Mutational analysis of a nanobody designed against a DUF4912 domain-containing protein

The target, a DUF4912 domain-containing protein from Bacillales, had the sequence: MKAKPKRRTSKTDVEGPNIRVAWNDTQSLTASWEIDQRHKEAIEQRFAIPVSELPFVIRLYDVTDRMIKNDGLDTYVDFDINFQAANWLLYGIESTRRYCVELGVRMVDGRYYSLKRSDQILPFAG

The starting nanobody, numbered sequentially along its chain, had the sequence: QVQLQESGGGLVQAGGSLRLSCAASGNTYSISFFGWYRQAPGKEREFVAAIESGGNTDYADSVKGRFTISRDNAKNTVYLQMNSLKPEDTAVYYCASGLFDYWGQGTQVTVSS

Folding the sequences together gives this model.
């Protein structure tokens, strides 16, 4: 039974899931994502592990000073998430800061692999 | 918008070395993670190496000990030093900021026996 997909040559075949972040109020954000079958297959191919067994996280970055300090050291917090959830509520944030979120896989030994980062969200404007 | 541009590919004899570069431009605040991938003709794209914002690195087993990933944050550039090259390393090498994020156009590496 043939199950091997044909070889692709296009560089654009890596379009990612929709990852967004939005303010709920001055103290919380919602991260939202959509993962379809195409994304699941690519992730499973990359890690050789079913998506149901991968330790997905939402990585919350504070990017407020990133343009001033270009040192590659990001301040972040990881939230362990349920892969099947469509969104995740993030607490412990400040309304005057700029943030973005990233869907990633953080293995038990601490190795981290980025899948997709959102656009940044500007400080809460009221 | 982020653009990634690979360079440093070429033709090299087996046992030789090459250094690939990946320069990032645009909204570089979105570049905390770099991965190198490669794709040989008729094969699936495969992971090669990664470096995250904290400097932690990871490598595919097939390149461990031969390839070294590094970054120069002041230049928003990531490097892949490839030593002891084998014909099996022949591929187009891609730099990416995440599996589904920004990808470069690729640079050809050809290792002749």
């Amino acid at each position: 039974m043939k199950a091997k997909p044909k070889r692709r040559t296009s560089k654009t075949d890596v379009e990612g899931p929709n990852i967004r972040v939005a303010w709920n109020d001055t103290q919380s954000l919602t991260a939202s994502w959509e993962i379809d079958q195409r994304h699941k297959e690519a992730i499973e191919q990359r890690f050789a592990i079913p998506v149901s067994e991968l330790p997905f996280v939402i990585r919350l970055y504070d990017v407020t000073d990133r343009m001033i300090k270009n040192d590659g050291l990001d301040t972040y917090v990881d939230f362990d998430i349920n892969f099947q959830a469509a969104n995740w509520l993030l607490y412990g944030i400040e309304s005057t800061r700029r943030y973005c979120v990233e869907l990633g896989v953080r293995m038990v030994d601490g190795r981290y692999y980025s899948l997709k980062r959102s656009d940044q969200i500007l400080p809460f404007a009221g | 918008q982020v653009q990634l541009q690979e360079s440093g590919g070429g033709l090299v004899q087996a046992g030789g070395s090459l250094r690939l570069s990946c320069a990032a431009s645009g909204n570089t605040y979105s570049i905390s993670f770099f991965g190198w991938y490669r794709q040989a003709p008729g094969k699936e794209r495969e992971f090669v190496a990664a470096i995250e914002s904290g400097g932690n690195t990871d490598y595919a087993d097939s390149v461990k000990g031969r390839f070294t990933i590094s970054r120069d944050n002041a230049k928003n550039t990531v490097y892949l030093q490839m030593n002891s090259l084998k014909p099996e390393d022949t591929a187009v090498y891609y730099c990416a900021s995440g599996l589904f994020d920004y990808w470069g156009q690729g640079t050809q590496v050809t290792v002749s026996s």

The site on the target comprised a helical face (His39 to Arg46), strands including Arg111 to Arg117, and a loop around Arg66, combining hydrophobic side chains with several arginines. All structures and binding effects described here came from computation rather than experiment. Each candidate was compared with the reference, the best design up to that point. Mutated residues always belong to the binder, and the residues they contact to the target.

1. The first candidate carried leucine in place of Phe33 (CDR1), which lay along the target's Tyr112, Tyr113 and Ser114, and phenylalanine in place of Leu99 (CDR3), which met Ile43, Arg46 and Leu115. With these mutations, the predicted hold on the target loosened. Leu33 no longer reached Tyr112, while Phe99 exchanged Ile43 for Ala42 and lost a backbone hydrogen bond to Leu115. Either poorer fit could have been responsible.

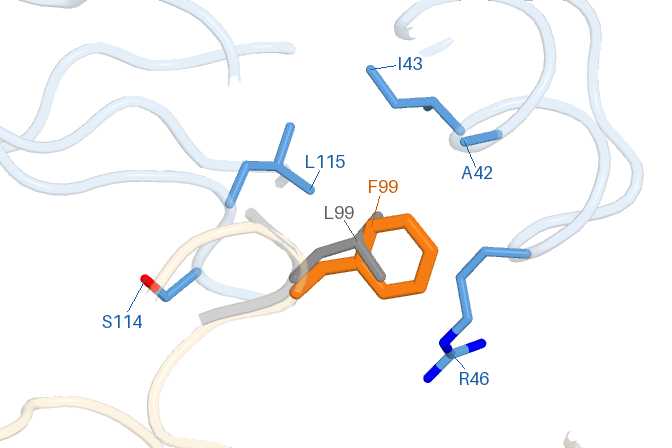
Phenylalanine in place of Leu99 near the target's Ile43, Arg46 and Leu115, with the old side chain gray, the new one orange and target residues blue. Throughout, dashed lines are the polar contacts of just the one model drawn; the description keeps to bonds found in a majority of the models.

2. Asparagine was put in place of Ser32 (CDR1), which touched the target's Tyr61 and hydrogen-bonded to Arg66, Asp74 and Arg117. Neither the reference nor the variant was predicted to be the better binder, so the reference stood. The pose shifted and Asn32 kept only Tyr61, suggesting that those hydrogen bonds contributed little net benefit.

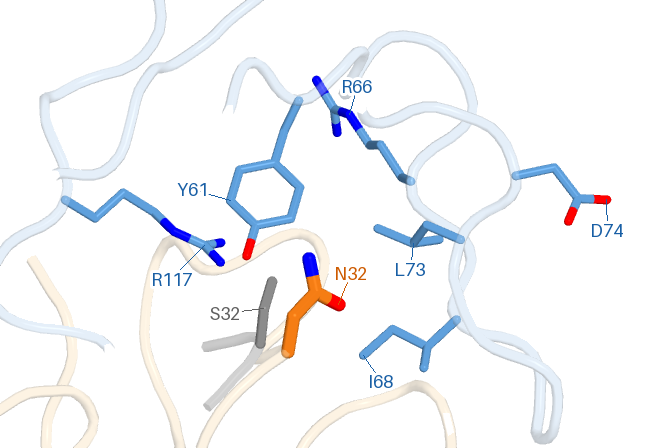
Asparagine in place of Ser32, with the target's Tyr61, Arg66, Asp74 and Arg117.

3. Tryptophan was introduced in place of Ser53 (CDR2), which only grazed the target's Gly72 to Asp74 and Tyr76. Should the binder carry it, affinity was expected to hold roughly steady, and it was not retained. In a shifted pose, the ring rested on Gly72 and Leu73 and hydrogen-bonded to the Gly72 backbone. The binder's Ser32 lost its bond to Asp74, perhaps offsetting the gain.

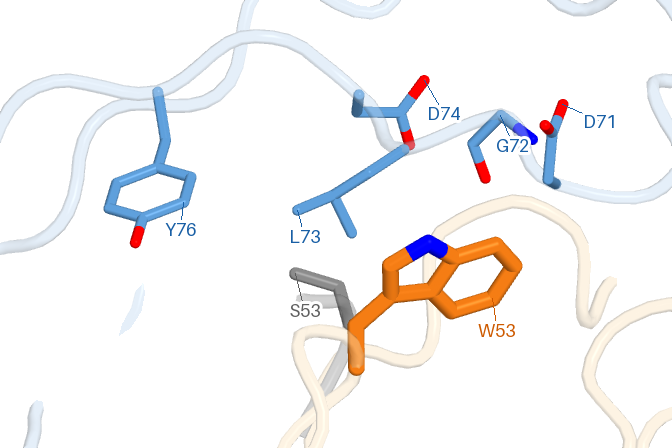
Tryptophan in place of Ser53, with the target's Gly72, Leu73 and Asp74.

4. Serine in place of Tyr29 (CDR1) was combined with tyrosine in place of Gly54 (CDR2). Tyr29 had lain against the target's Arg66 and Gln120, its backbone bonding to Arg66 and Arg117, while Gly54 skimmed Leu73. In this variant, the modelled hold was weaker. Ser29 kept only Arg66, and Tyr54 met Leu73, Tyr76 and the Asp74 backbone. The pose moved, and the two effects could not be separated.

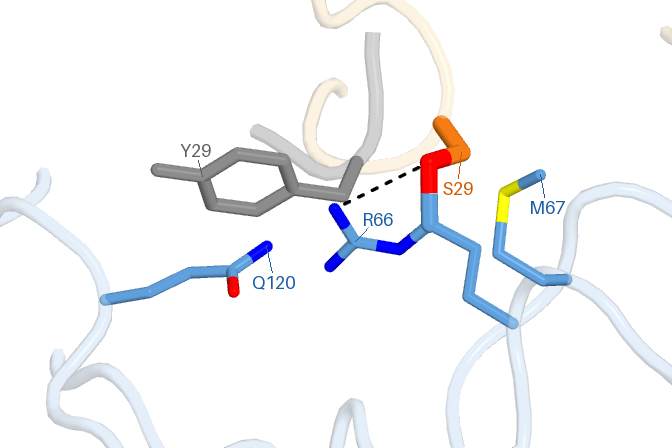
Serine in place of Tyr29, with the target's Arg66, Met67 and Gln120.

5. This candidate had phenylalanine in place of Tyr29, the neighbor of the target's Arg66 and Gln120, and leucine in place of Ile31, whose backbone bonded to Arg66. With both CDR1 mutations, the predicted hold tightened, and the variant became the reference. The pose shifted, leaving Phe29 without a stable partner and Leu31 only brushing Arg66, Asp74 and Arg117. These contacts did not explain the gain, and neither mutation could be credited alone.

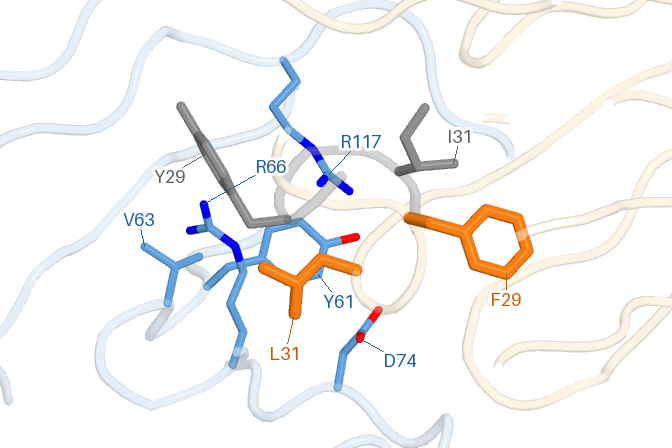
Phenylalanine in place of Tyr29 and leucine in place of Ile31 near the target's Arg66, Asp74 and Arg117, with the old binder laid onto the new pose.

6. Aspartate was tested in place of Leu31, then in light contact with the target's Arg66, Asp74 and Arg117. Of the two designs, the better predicted binder was the reference. Asp31 formed a salt bridge with Arg117 and contacted Tyr61, but sat close to the like-charged Asp74, and the binder's Glu52 lost its salt bridge with Arg59. Repulsion and the cost of stripping water from a carboxylate may have outweighed the new pairing.

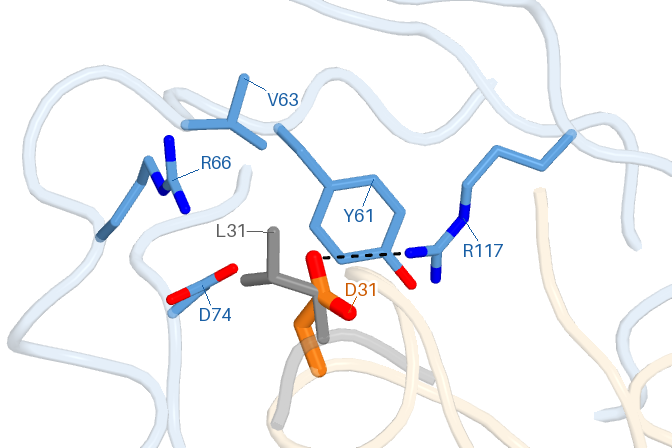
Aspartate in place of Leu31, with the target's Tyr61, Asp74 and Arg117.

7. Leucine in place of Phe33, which covered the target's Tyr112 to Ser114, was paired with arginine in place of Ser97 (CDR3), which scarcely reached Ser114. Should the binder carry both, affinity was predicted to fall sharply. In an altered pose, Leu33 retained only Tyr113, Arg97 approached the positive Arg117, and the binder's Glu52 again parted from Arg59. Lost packing and repulsion were both plausible causes.

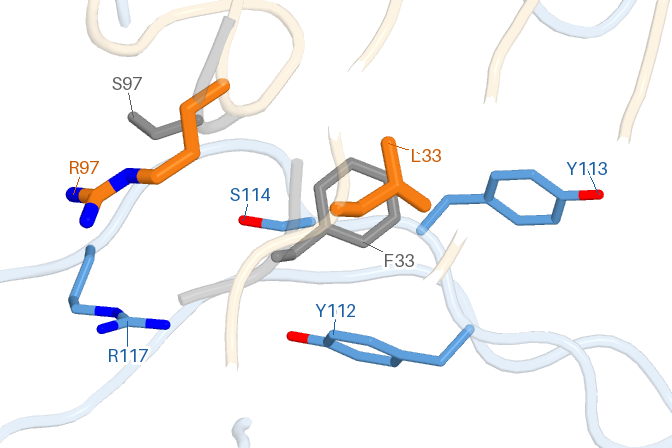
Leucine in place of Phe33 and arginine in place of Ser97, with the target's Tyr112 to Ser114 and Arg117.

8. Alanine in place of Gly54, which now had no lasting contact, accompanied methionine in place of Phe100 (CDR3). The Phe100 ring had nestled among the target's Gly16, Pro17, His39, Ala42, Ile43, Leu115 and Lys116. In this variant, the computed hold was far weaker, and the binder could not be placed reliably. A flexible methionine may have filled that pocket poorly, although a contribution from Ala54 was not excluded.

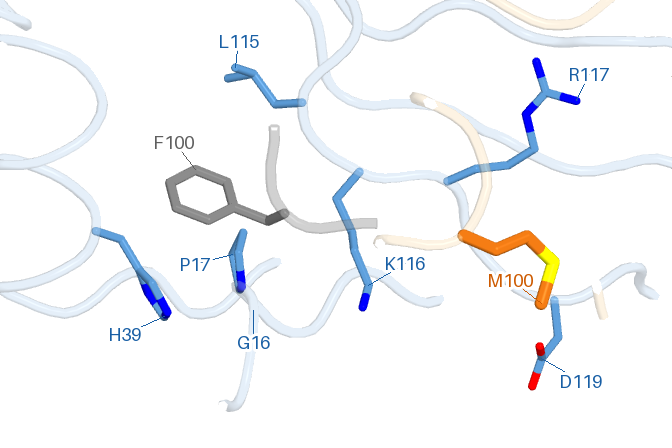
Methionine in place of Phe100 near the target's Pro17, His39 and Leu115, with the variant laid onto the earlier pose.

9. Arginine in place of Ser30 (CDR1) was tried with methionine in place of Gly54; neither original residue consistently touched the target. With these mutations, the predicted hold loosened. Arg30 just reached the target's Arg117, and Met54 grazed Leu73 and Tyr76. Such slight contacts explained little, though added positive charge or the loss of glycine's flexibility might have been costly.

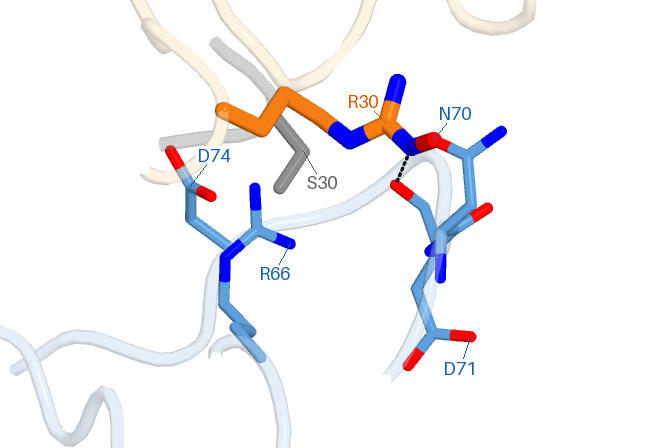
Arginine in place of Ser30, with the target's Arg66, Asp71 and Asp74.

10. Methionine was put in place of Asp58 (CDR2), which made a salt bridge with the target's Arg111 and a hydrogen bond to Tyr113. Of the two designs, the better predicted binder was the variant, which became the reference. Met58 gave up both polar interactions but still lay against both residues, and the binder's Phe47 gained contact with Tyr113. The tyrosine ring and the arginine's aliphatic stem apparently suited a nonpolar neighbor better.

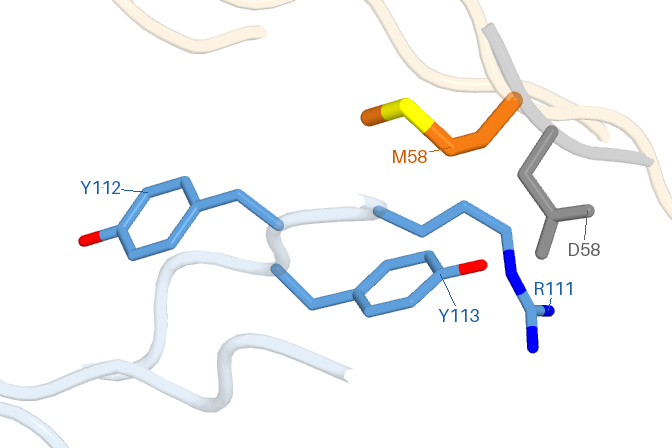
Methionine in place of Asp58, with the target's Arg111, Tyr112 and Tyr113.

11. Glutamate in place of Gly98 (CDR3), which skirted the target's Ser114 and Leu115, came with tyrosine in place of Phe100, which occupied the pocket by Pro17 and Ile43. Should the binder carry them, affinity was expected to fall steeply. No dependable complex emerged. Glutamate may have crowded the target strand, or the tyrosine hydroxyl may have been ill suited to the largely nonpolar pocket.

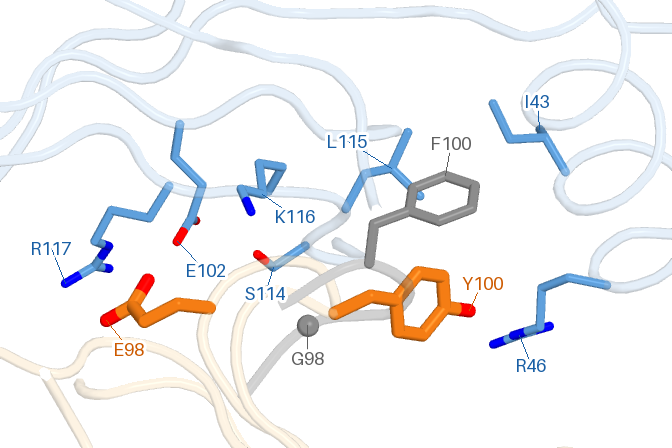
Glutamate in place of Gly98 and tyrosine in place of Phe100 near the target's Ile43, Ser114 and Leu115, with the variant laid onto the earlier pose.

12. Aspartate was introduced in place of Asn27 (CDR1), which made only glancing contact with the target's Gln120. In this variant, the predicted hold was stronger, and it became the reference. Asp27 formed a salt bridge with Arg66 and a hydrogen bond to Gln120, while the binder's Ser30 and Leu31 settled against Ile68. A negative charge, added with almost no change in size, seemed to secure CDR1 on this target loop.

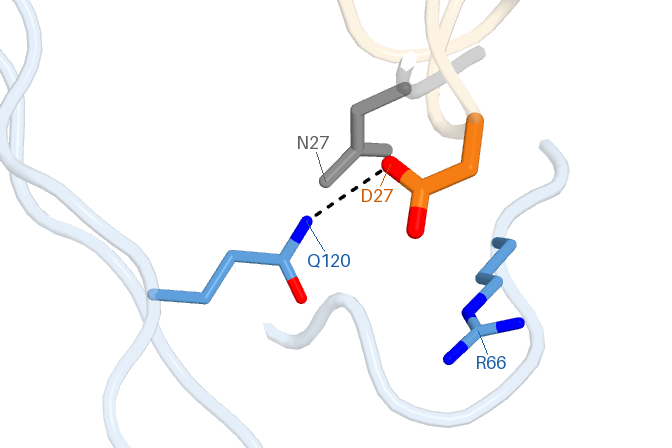
Aspartate in place of Asn27, with the target's Arg66 and Gln120.

13. Tryptophan was tested in place of Phe33, still lying along the target's Tyr112 to Ser114. With this mutation, the modelled hold loosened greatly. Trp33 hydrogen-bonded to Ser114 but lost Tyr112. The pose shifted, separating the binder's Thr28 from Arg66 and its Ser30 from Ile68. Both leucine variants had also lost Tyr112, suggesting that phenylalanine's particular size and shape mattered.

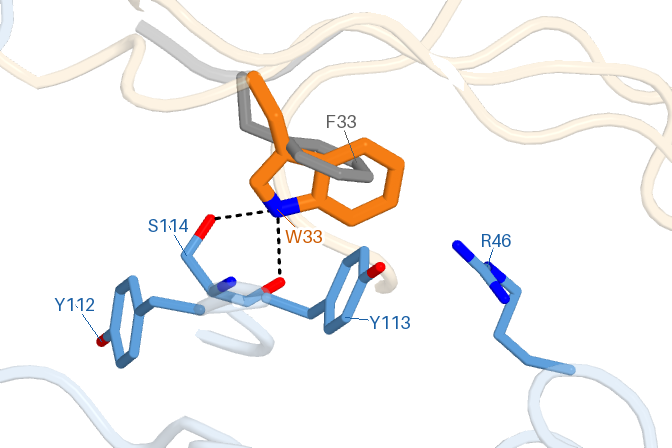
Tryptophan in place of Phe33 near the target's Tyr112 to Ser114, with the old binder laid onto the new pose.

14. Tyrosine was put in place of Glu52 (CDR2), which paired with the target's Arg59 and rested on Tyr112. Of the two designs, the reference was predicted to be by far the better binder. The variant had no well-defined position on the target. Removal of the salt bridge, the bulk of the ring, or both probably accounted for this.

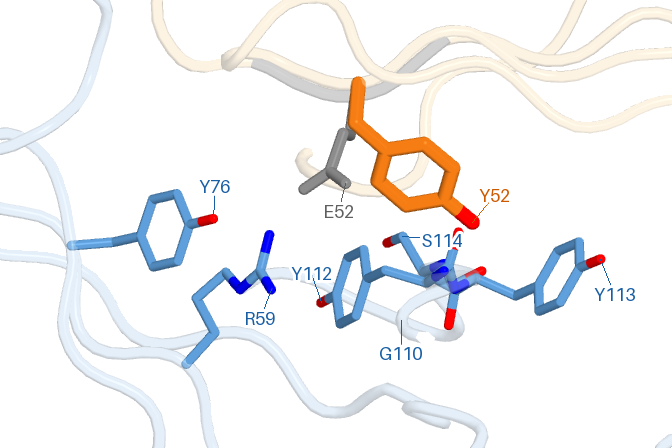
Tyrosine in place of Glu52 near the target's Arg59, Tyr76 and Tyr112, with the variant laid onto the earlier pose.

15. Isoleucine was tried in place of Gly98, at the edge of the target's Ser114 and Leu115. Should the binder carry it, affinity was predicted to drop sharply. The binding mode became uncertain. Because both this nonpolar residue and the earlier glutamate accompanied large losses, the position probably lacked room for a side chain or required a backbone conformation that favors glycine.

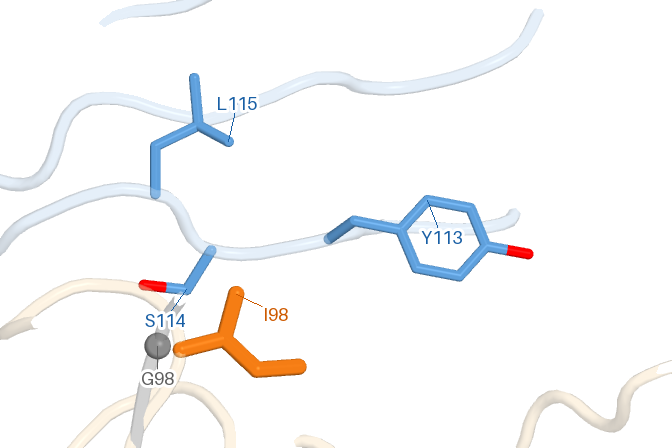
Isoleucine in place of Gly98 near the target's Tyr113 to Leu115, with the variant laid onto the earlier pose.

16. Serine was introduced in place of Leu31, by now enclosed by the target's Val63, Arg66, Met67, Ile68 and Thr75. In this variant, the computed hold was weaker. Ser31 hydrogen-bonded to Arg66 and kept a backbone bond to Arg117, but the hydrophobic contacts disappeared, and the binder's Ser30 left Ile68 as the pose moved. Taken with the aspartate result, this suggested a preference for a nonpolar side chain.

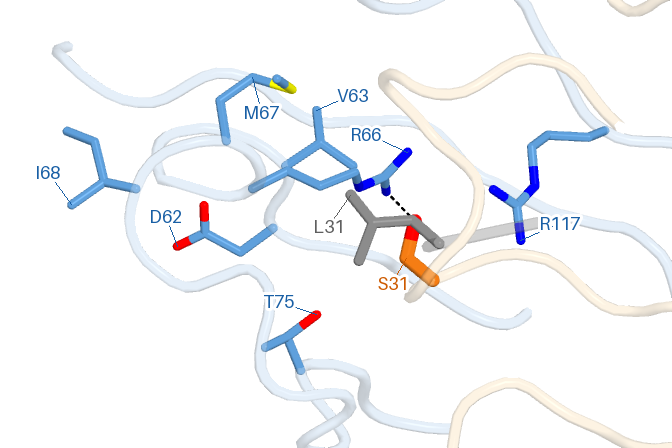
Serine in place of Leu31, with the target's Val63, Arg66, Met67 and Ile68.

17. Tyrosine was put in place of both Ser32, which hydrogen-bonded to the target's Arg117, and Gly98, which bordered Ser114 and Leu115. With these mutations, the predicted hold loosened markedly, and no trustworthy placement was obtained. The result was consistent with the other replacements of Gly98, so the effect of Tyr32 remained unknown.

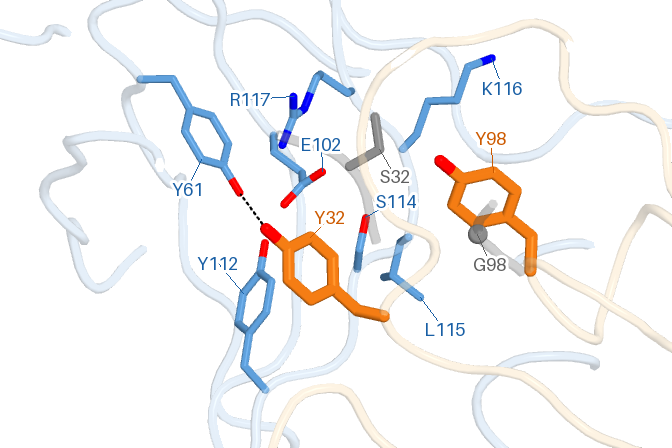
Tyrosine in place of Ser32 and Gly98, with the target's Tyr61, Ser114, Leu115 and Arg117.

The best design was candidate 12, which carried Asp27, Phe29, Leu31 and Met58. Its interface was modelled with confidence, and it was predicted to bind far better than the starting nanobody.

Its sequence was: QVQLQESGGGLVQAGGSLRLSCAASGDTFSLSFFGWYRQAPGKEREFVAAIESGGNTMYADSVKGRFTISRDNAKNTVYLQMNSLKPEDTAVYYCASGLFDYWGQGTQVTVSS

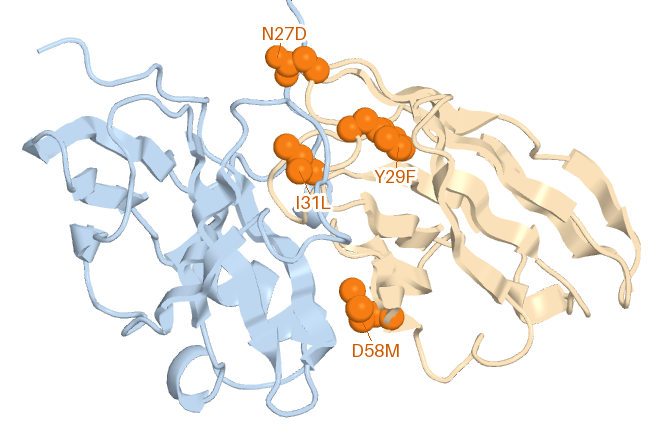
The final complex, with the target pale blue, the binder pale orange and side chains that differ from the start shown as orange spheres.

Overall, the predictions favored a binder whose CDR3 paired with the backbone of the target's Ser114 and Leu115, with glycine at position 98, leucine at 99 against Ile43 and Arg46, and phenylalanine at 100 in the pocket by Pro17 and His39. The evidence for positions 99 and 100 came only from contacts and paired mutations. Around this core, they favored phenylalanine at 33 and methionine at 58 on the target's Arg111 to Ser114 strand, and leucine at 31 against Val63, Met67 and Ile68. Acidic residues were favored at 27 and 52, facing the target's Arg66 and Arg59.

The predictions argued against bulk at binder position 98, larger rings at 33 or 52, polar residues at 31 and, less certainly, positive charge near the target's Arg117. Salt bridges were not favored everywhere: at positions 31 and 58, a nonpolar side chain was predicted to serve better than an aspartate paired with a target arginine.